The binder covered a surface of the target, an adenine methyltransferase, that was made mostly of loops, with a short helical stretch and a little strand. Binding effects reported here, like the structures behind them, were predicted by computation and not measured.

Target sequence: MPFPKKKYQIIYADPAWTFRTYSSKGQKRSAIRHYNTLSINDICNLPISDISDDNCTLFLWAIDTMLPEAFRVIEEWGFTYKTVGFTWVKQNINSDGYFTGMGYWTRCNPEQCLLATKGKPKRISKSVKQLVISKRQEHSKKPDIIRDNIVELCGDKTRIELFARQRVDGWDSWGDEI

Starting binder, a three-helix minibinder of 68 residues: QLSEQQKEFNKQLEEDMDFLKEQFRQSKKEGLKETAEEFFIREVREQGEEIDEDVLKKLEKFKKEVGE

Backbone model:
């Protein structure tokens, strides 16, 4: 799917990370390829410069075990990492308390949305909070409120969601699941 | 040839099979509509690991043990 021929001031992405385990022999089988997605090199090679404005803010969901790789992606896309923009703490749907995932070493819960910039984009609201506590949803779907928080933080700017699972008013969308 | 990280992950995945079964059953009680396959694959991908032959073997065992 080609990227839109348009420049965006906000890019929001939740790639399906498949990292570190590259048994070339195992990847020849069709069942394995069915479940594997983009490699880190494939993600790095996306032509983000074709769609990023000279002043652009990037919001990138990352997996805790792949933070070093996420920082490489940010750099390869031409951005400078600034901070964790949002930390999503997952609540149980129908019971009190917080979700407990399998994790690695520790049982996991939060997910991190990294914030990076290109050029000199401006913060509009000074009051947007990093912490987002909400109920988990199917298929690792991220909270819809993040899009509203991004717009509050950065302003009503041209914006695209990469790897989108749905179309949302005010956002252009790119991804295999729309 | 598996990396040391993949070997460690595969060992933890084997040790965590009972945890995953309980988590899957709890997710159904909470109304999540993932199949056993979708649940298991998501848990593996959230650790940044590829779906290799060992993971696929464990997936089939998981599906059988949860009745899918």
């Amino acid at each position: 799917m080609p990227f839109p021929k348009k420049k965006y001031q906000i890019i929001y992405a939740d790639p399906a990370w498949t990292f570190r385990t590259y048994s070339s022999k195992g990847q020849k089988r069709s069942a394995i390829r069915h479940y594997n997605t983009l490699s880190i090199n494939d993600i790095c090679n996306l032509p983000i410069s074709d769609i990023s404005d000279d002043n652009c803010t990037l919001f990138l969901w990352a997996i805790d075990t792949m933070l070093p790789e996420a920082f490489r992606v940010i750099e390869e896309w031409g951005f400078t990492y600034k901070t964790v923009g949002f930390t999503w703490v997952k609540q149980n749907i129908n019971s009190d308390g917080y979700f407990t995932g399998m994790g690695y070493w520790t049982r996991c819960n939060p997910e991190q949305c990294l914030l990076a910039t290109k050029g000199k984009p401006k913060r509009i609201s000074k009051s947007v909070k990093q912490l987002v506590i909400s109920k988990r949803q199917e298929h690792s779907k991220k909270p819809d409120i993040i899009r509203d928080n991004i717009v509050e933080l950065c302003g009503d700017k041209t914006r695209i969601e990469l790897f989108a699972r749905q179309r949302v008013d005010g956002w252009d969308s790119w991804g295999d699941e729309i | 040839q598996l990396s040391e990280q993949q070997k460690e992950f595969n060992k933890q995945l084997e040790e965590d099979m009972d945890f995953l079964k309980e988590q899957f059953r709890q997710s159904k009680k909470e109304g999540l509509k993932e199949t056993a396959e979708e649940f298991f694959i998501r848990e593996v991908r959230e650790q940044g690991e590829e779906i290799d032959e060992d993971v696929l073997k464990k997936l089939e065992k998981f599906k059988k043990e949860v009745g899918e």

The binder's first helix lay along the target loop from T100 to R107, and its second reached the target's Y35 and S140. This binder served as the first lead.

## Design 1: R45L

Binder R45, in helix 2, rested on target Y35 and hydrogen-bonded to its backbone. Modelled in complex with the target, the R45L variant seemed no different as a binder and was not kept. Leucine lay against target T18 and Y35, so nonpolar contact may have offset the lost bond.

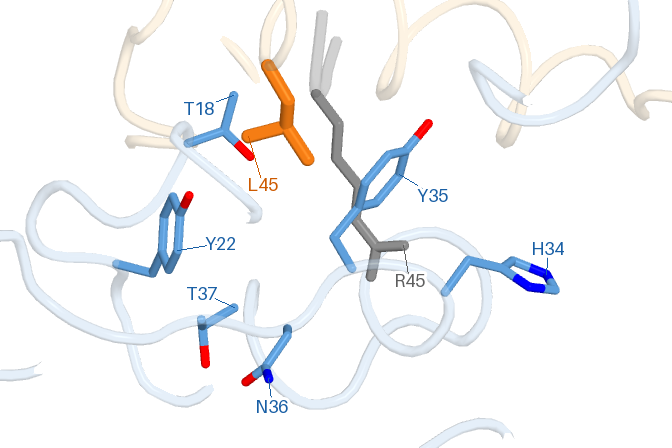
R45L near target T18 and Y35, with the old side chain gray, the new one orange and target residues blue. Each close-up shows one of several predicted models, with close polar atoms joined by dashes; the text counts only contacts that most of the models share.

## Design 2: Q5E and F19S

In helix 1, binder Q5 hydrogen-bonded to target R20, while binder F19 lay across target T100, G101, M102 and R107. The double swap was predicted to be a weaker hit than the current lead and was dropped. No reliable complex emerged. Losing the broad aromatic ring was a plausible cause, though Q5E could have contributed.

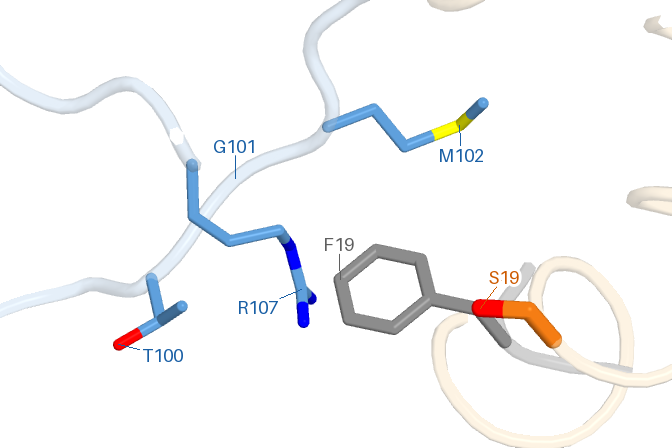
F19S beside target T100, G101, M102 and R107.

## Design 3: K29Q, E37M and E43F

Binder K29 grazed target N94. In helix 2, E37 hydrogen-bonded to target Y35, and E43 to the backbone of target M102. By the model's reckoning, this variant was a far weaker binder, and it was discarded. Its placement was uncertain. Neither methionine nor phenylalanine could reproduce the glutamates' hydrogen bonds, which may have mattered.

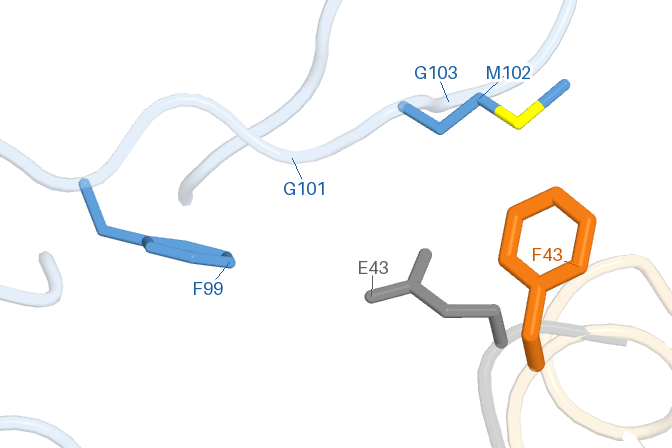
E43F with target F99, G101, M102 and G103.

## Design 4: R42K

Binder R42, in helix 2, touched target H139 and S140, close to the like-charged target R136. With R42K, the binder was expected to bind as avidly as the current lead, which stayed. Lysine lost that packing and remained near R136, but binder S27 and E30 gained polar contacts with R136, perhaps in compensation.

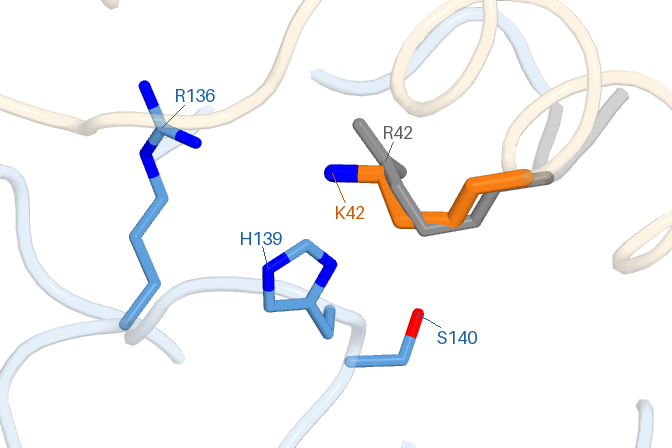
R42K among target R136, H139 and S140.

## Design 5: E8G, E34D and K63V

Binder E8 in helix 1 hydrogen-bonded to target Y104, and loop residue E34 to the backbone of target H139. K63, in helix 3, had no lasting target contact. Following these swaps, the target was predicted to be bound better, and this design became the current lead.

The shorter D34 kept the backbone bond and settled against target H139 and E138, despite the latter's like charge. G8 only brushed Y104, and V63 made no steady contact. Binder S27, E30 and R42 gained hydrogen bonds, while K33 and E46 lost theirs. A closer loop fit may have helped, but no swap was tested alone.

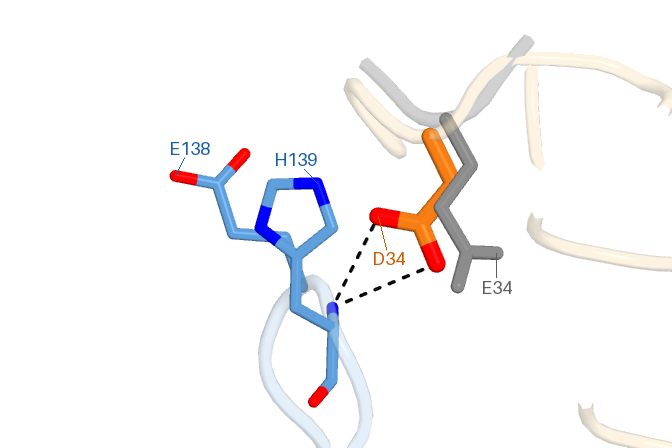
E34D beside target E138 and H139.

## Design 6: F9Y, F19V and E30H

Along helix 1, binder F9 lay on target M102 and Y104, F19 covered target T100 to M102 and R107, and E30 hydrogen-bonded to target I93, N94 and S95. When these swaps were tried, modelled binding fell sharply, and the lead stood. The variant had no dependable pose. Valine's smaller surface or disruption of the glutamate's bonds could have been responsible.

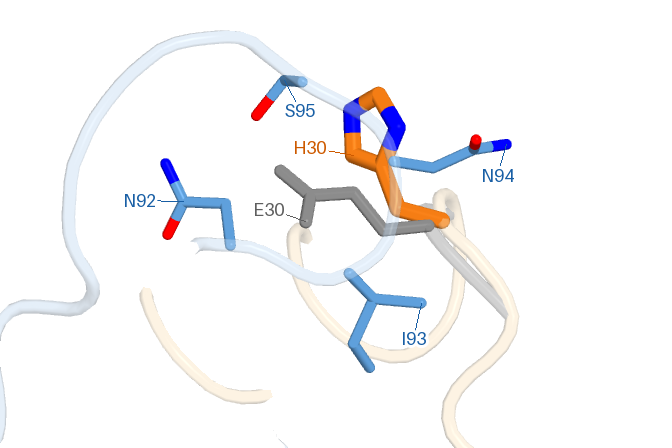
E30H, overlaid on the earlier design's pose, with target N92 to S95.

## Design 7: E50S

Binder E50, in the loop after helix 2, touched target S23 and hydrogen-bonded to its backbone. The modelled E50S complex suggested unchanged binding, so the lead was retained. Serine touched target Y22 instead, implying that the original bond was dispensable.

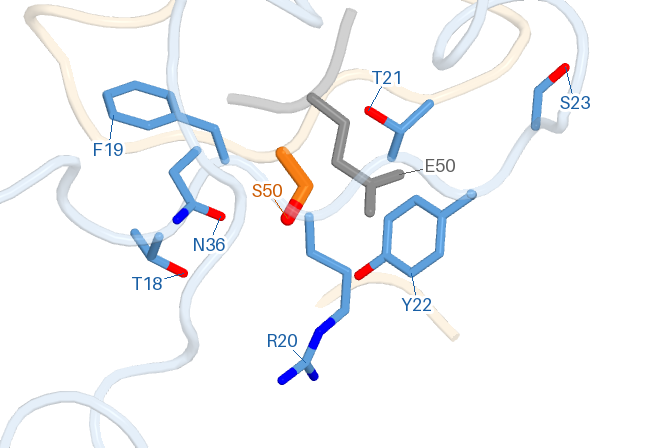
E50S near target R20, Y22 and S23.

## Design 8: E46D and Q47Y

At the end of helix 2, binder E46 sat near the like-charged target E111. Q47 touched target M102 to Y104 and made hydrogen bonds involving target T65 and Y104. The pair gave a predicted hit comparable to the current lead and was not adopted. D46, still near E111, bonded to target S140 while binder R42 lost that bond. Y47 lay on target G103 and C108. Gains and losses apparently balanced.

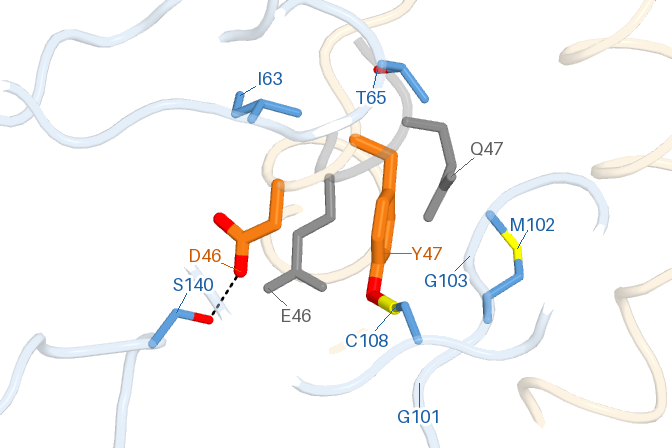
Q47Y and E46D with target G103, C108 and S140.

## Design 9: G8F, E38R and R45Q

Binder G8 skimmed target Y104, E38 in helix 2 skimmed target H139, and R45 rested on target T18 and Y35. The model judged this variant a much weaker binder, and it was set aside. It could not be placed with confidence, so contacts offered no explanation. Added bulk at position 8 and charge reversal at 38 were both possible causes.

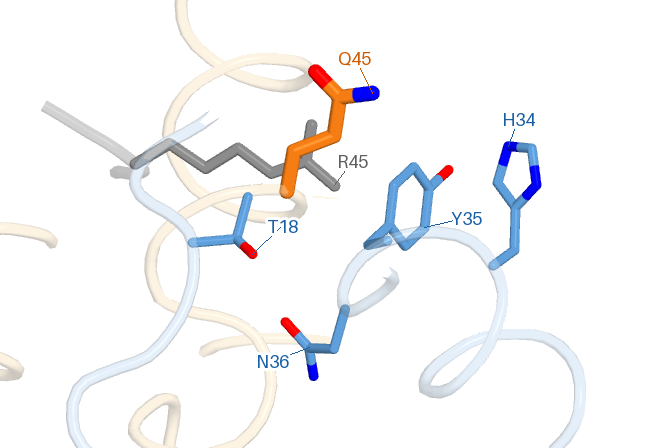
R45Q, overlaid on the earlier design's pose, near target T18 and Y35.

## Design 10: I41M

Binder I41, in helix 2, leaned on target Y35. The I41M binder was expected to bind about as avidly as the current lead and did not replace it. Methionine kept the contact, suggesting that either hydrophobic shape suited the tyrosine ring.

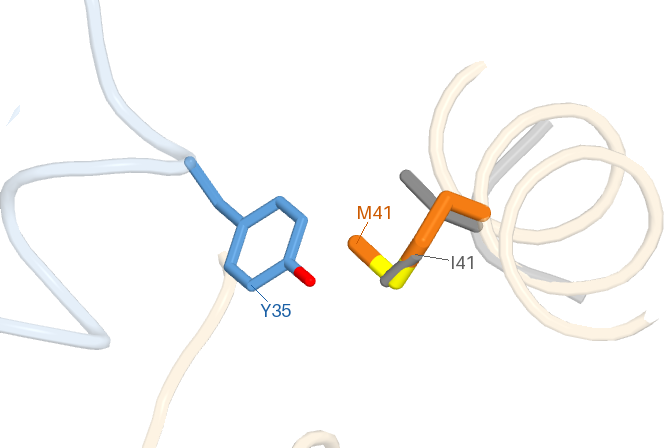
I41M against target Y35.

## Design 11: Q12E, F19V and L56V

Binder Q12, in helix 1, touched target Y104 and hydrogen-bonded to the backbone of target G103 and W105. Binder F19 occupied its patch around target M102, and L56 in helix 3 met target I32. After these swaps, the target was predicted to be bound far worse, and none was kept. No trustworthy pose was found. Glutamate lacks glutamine's hydrogen-bond donor and both valines offered less surface, so any of the swaps might have hurt.

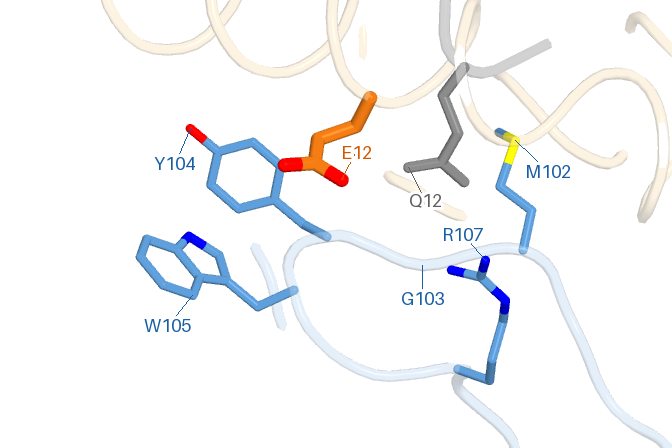
Q12E beside target G103, Y104 and W105.

## Design 12: L13A

Binder L13, in helix 1, pressed against target M102. With L13A, binding dropped according to the model, and the lead kept its leucine. Alanine made no steady target contact, and neighbouring binder Q12 lost its packing on target Y104. This single swap suggested that covering M102 required a sizeable nonpolar side chain here.

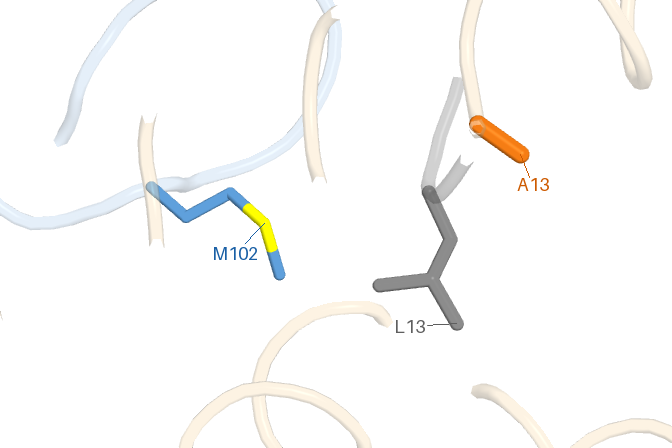
L13A opposite target M102.

## Design 13: F19Q and G48E

Binder F19 spanned target T100 to M102 and R107. G48, just after helix 2, lightly touched target W17 to R20, T65 and M66. Modelled with the target, the variant appeared a far weaker binder and was abandoned. Its position remained unresolved. Glutamine removed the aromatic face, and glutamate may have crowded the space around the glycine.

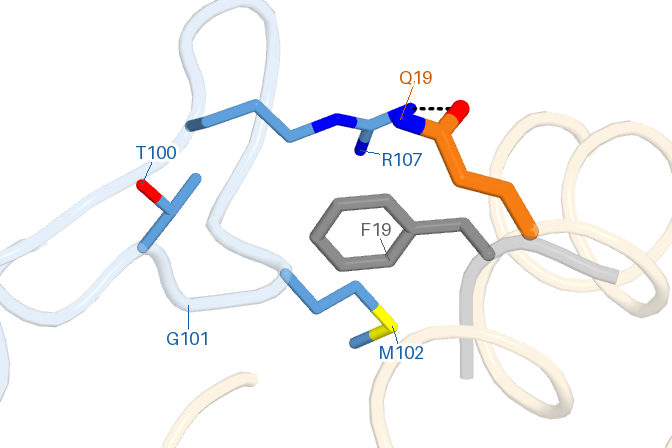
F19Q with target T100, G101, M102 and R107.

## Design 14: R42K and R45L

In the current lead, binder R42 touched and hydrogen-bonded to target S140, and R45 lay on target T18 and Y35. Together, the swaps made a stronger predicted hit, which became the current lead.

K42 formed a salt bridge with target E111 and still touched S140, although the positive target K90 and K142 were nearby. L45 nestled against target T18, F19 and I32. Charge pairing and hydrophobic burial plausibly explained the gain. Each swap alone had made little difference to the starting binder, so the benefit may have depended on their pairing or on the swaps from design 5.

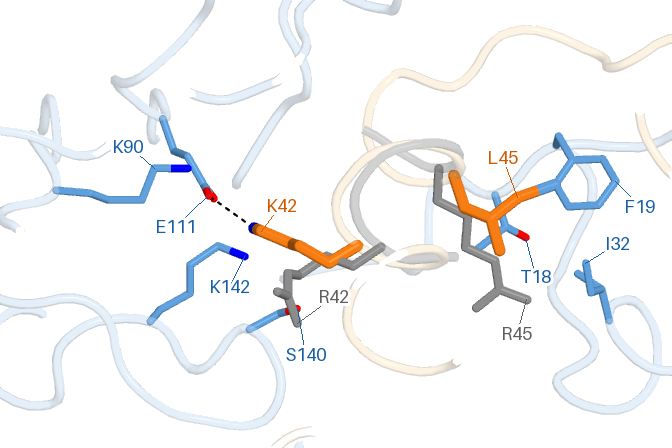
R42K and R45L with target T18, F19, I32, E111 and S140.

## Design 15: E49Q

Binder E49, in the loop after helix 2, rested against target T65. By the model's estimate, E49Q was a stronger binder, and it became the current lead. Glutamine hydrogen-bonded to T65. A neutral amide, able to both donate and accept, probably suited this site better than a carboxylate.

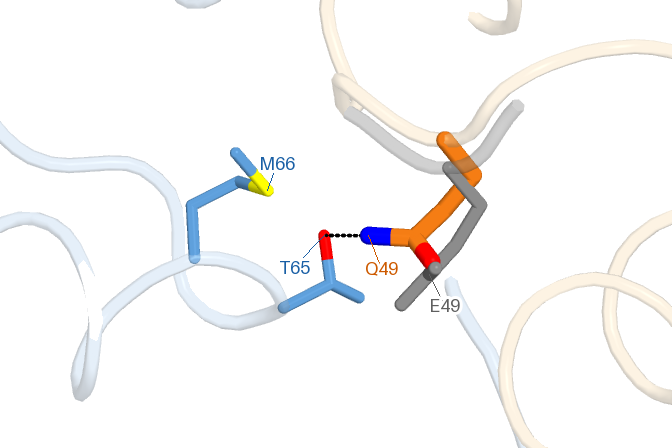
E49Q beside target T65 and M66.

## Design 16: F19L, S27F and K42E

Binder F19 still covered target T100 to M102 and R107, S27 in helix 1 hydrogen-bonded to target R136, and K42 paired with target E111. This variant was expected to bind less avidly than the current lead and was not kept. L19 reached only R107, F27 packed against R136 without the bond, and E42 touched target H139, leaving the salt bridge broken. Any of these losses could have contributed.

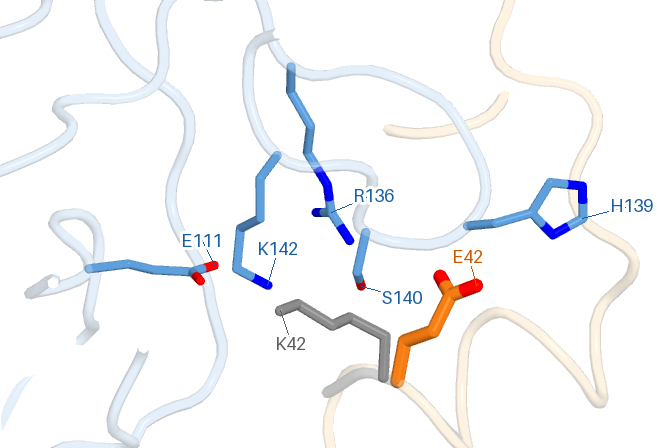
K42E among target E111, R136, H139, S140 and K142.

## What the predictions favored

Design 15 was the best overall, carrying E8G, E34D, R42K, R45L, E49Q and K63V. It was predicted to bind far better than the starting binder, through a confidently modelled interface.

Final sequence: QLSEQQKGFNKQLEEDMDFLKEQFRQSKKEGLKDTAEEFFIKEVLEQGQEIDEDVLKKLEKFVKEVGE

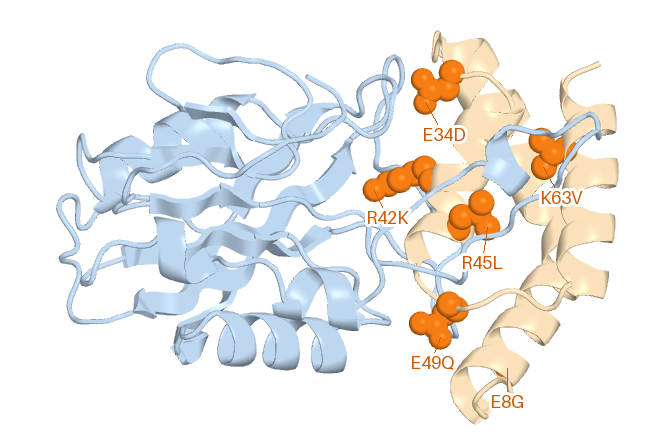
The final complex, with the target pale blue, the binder pale orange and side chains changed from the start as orange spheres.

The predictions favored hydrophobic cover for target M102, supplied by binder F9, L13, F19 and L20. The clearest evidence was at L13. Every design that replaced binder F19 also fared worse, though always with other swaps present. A second nonpolar patch, around target F19, I32 and Y35, suited leucine at binder position 45, with isoleucine or methionine at 41.

Among polar contacts, the predictions favored a neutral amide at binder 49 for target T65 and, alongside L45, lysine at 42 for target E111. Binder Q12, E30, D34 and E43 hydrogen-bonded to target loop backbones, although their separate contributions were not established. Positions 46, 47 and 50 tolerated the changes tried. The main thing to avoid was shrinking the side chains over target M102. Less certainly, the predictions also argued against removing those backbone bonds or placing acids at binder positions 42 and 48.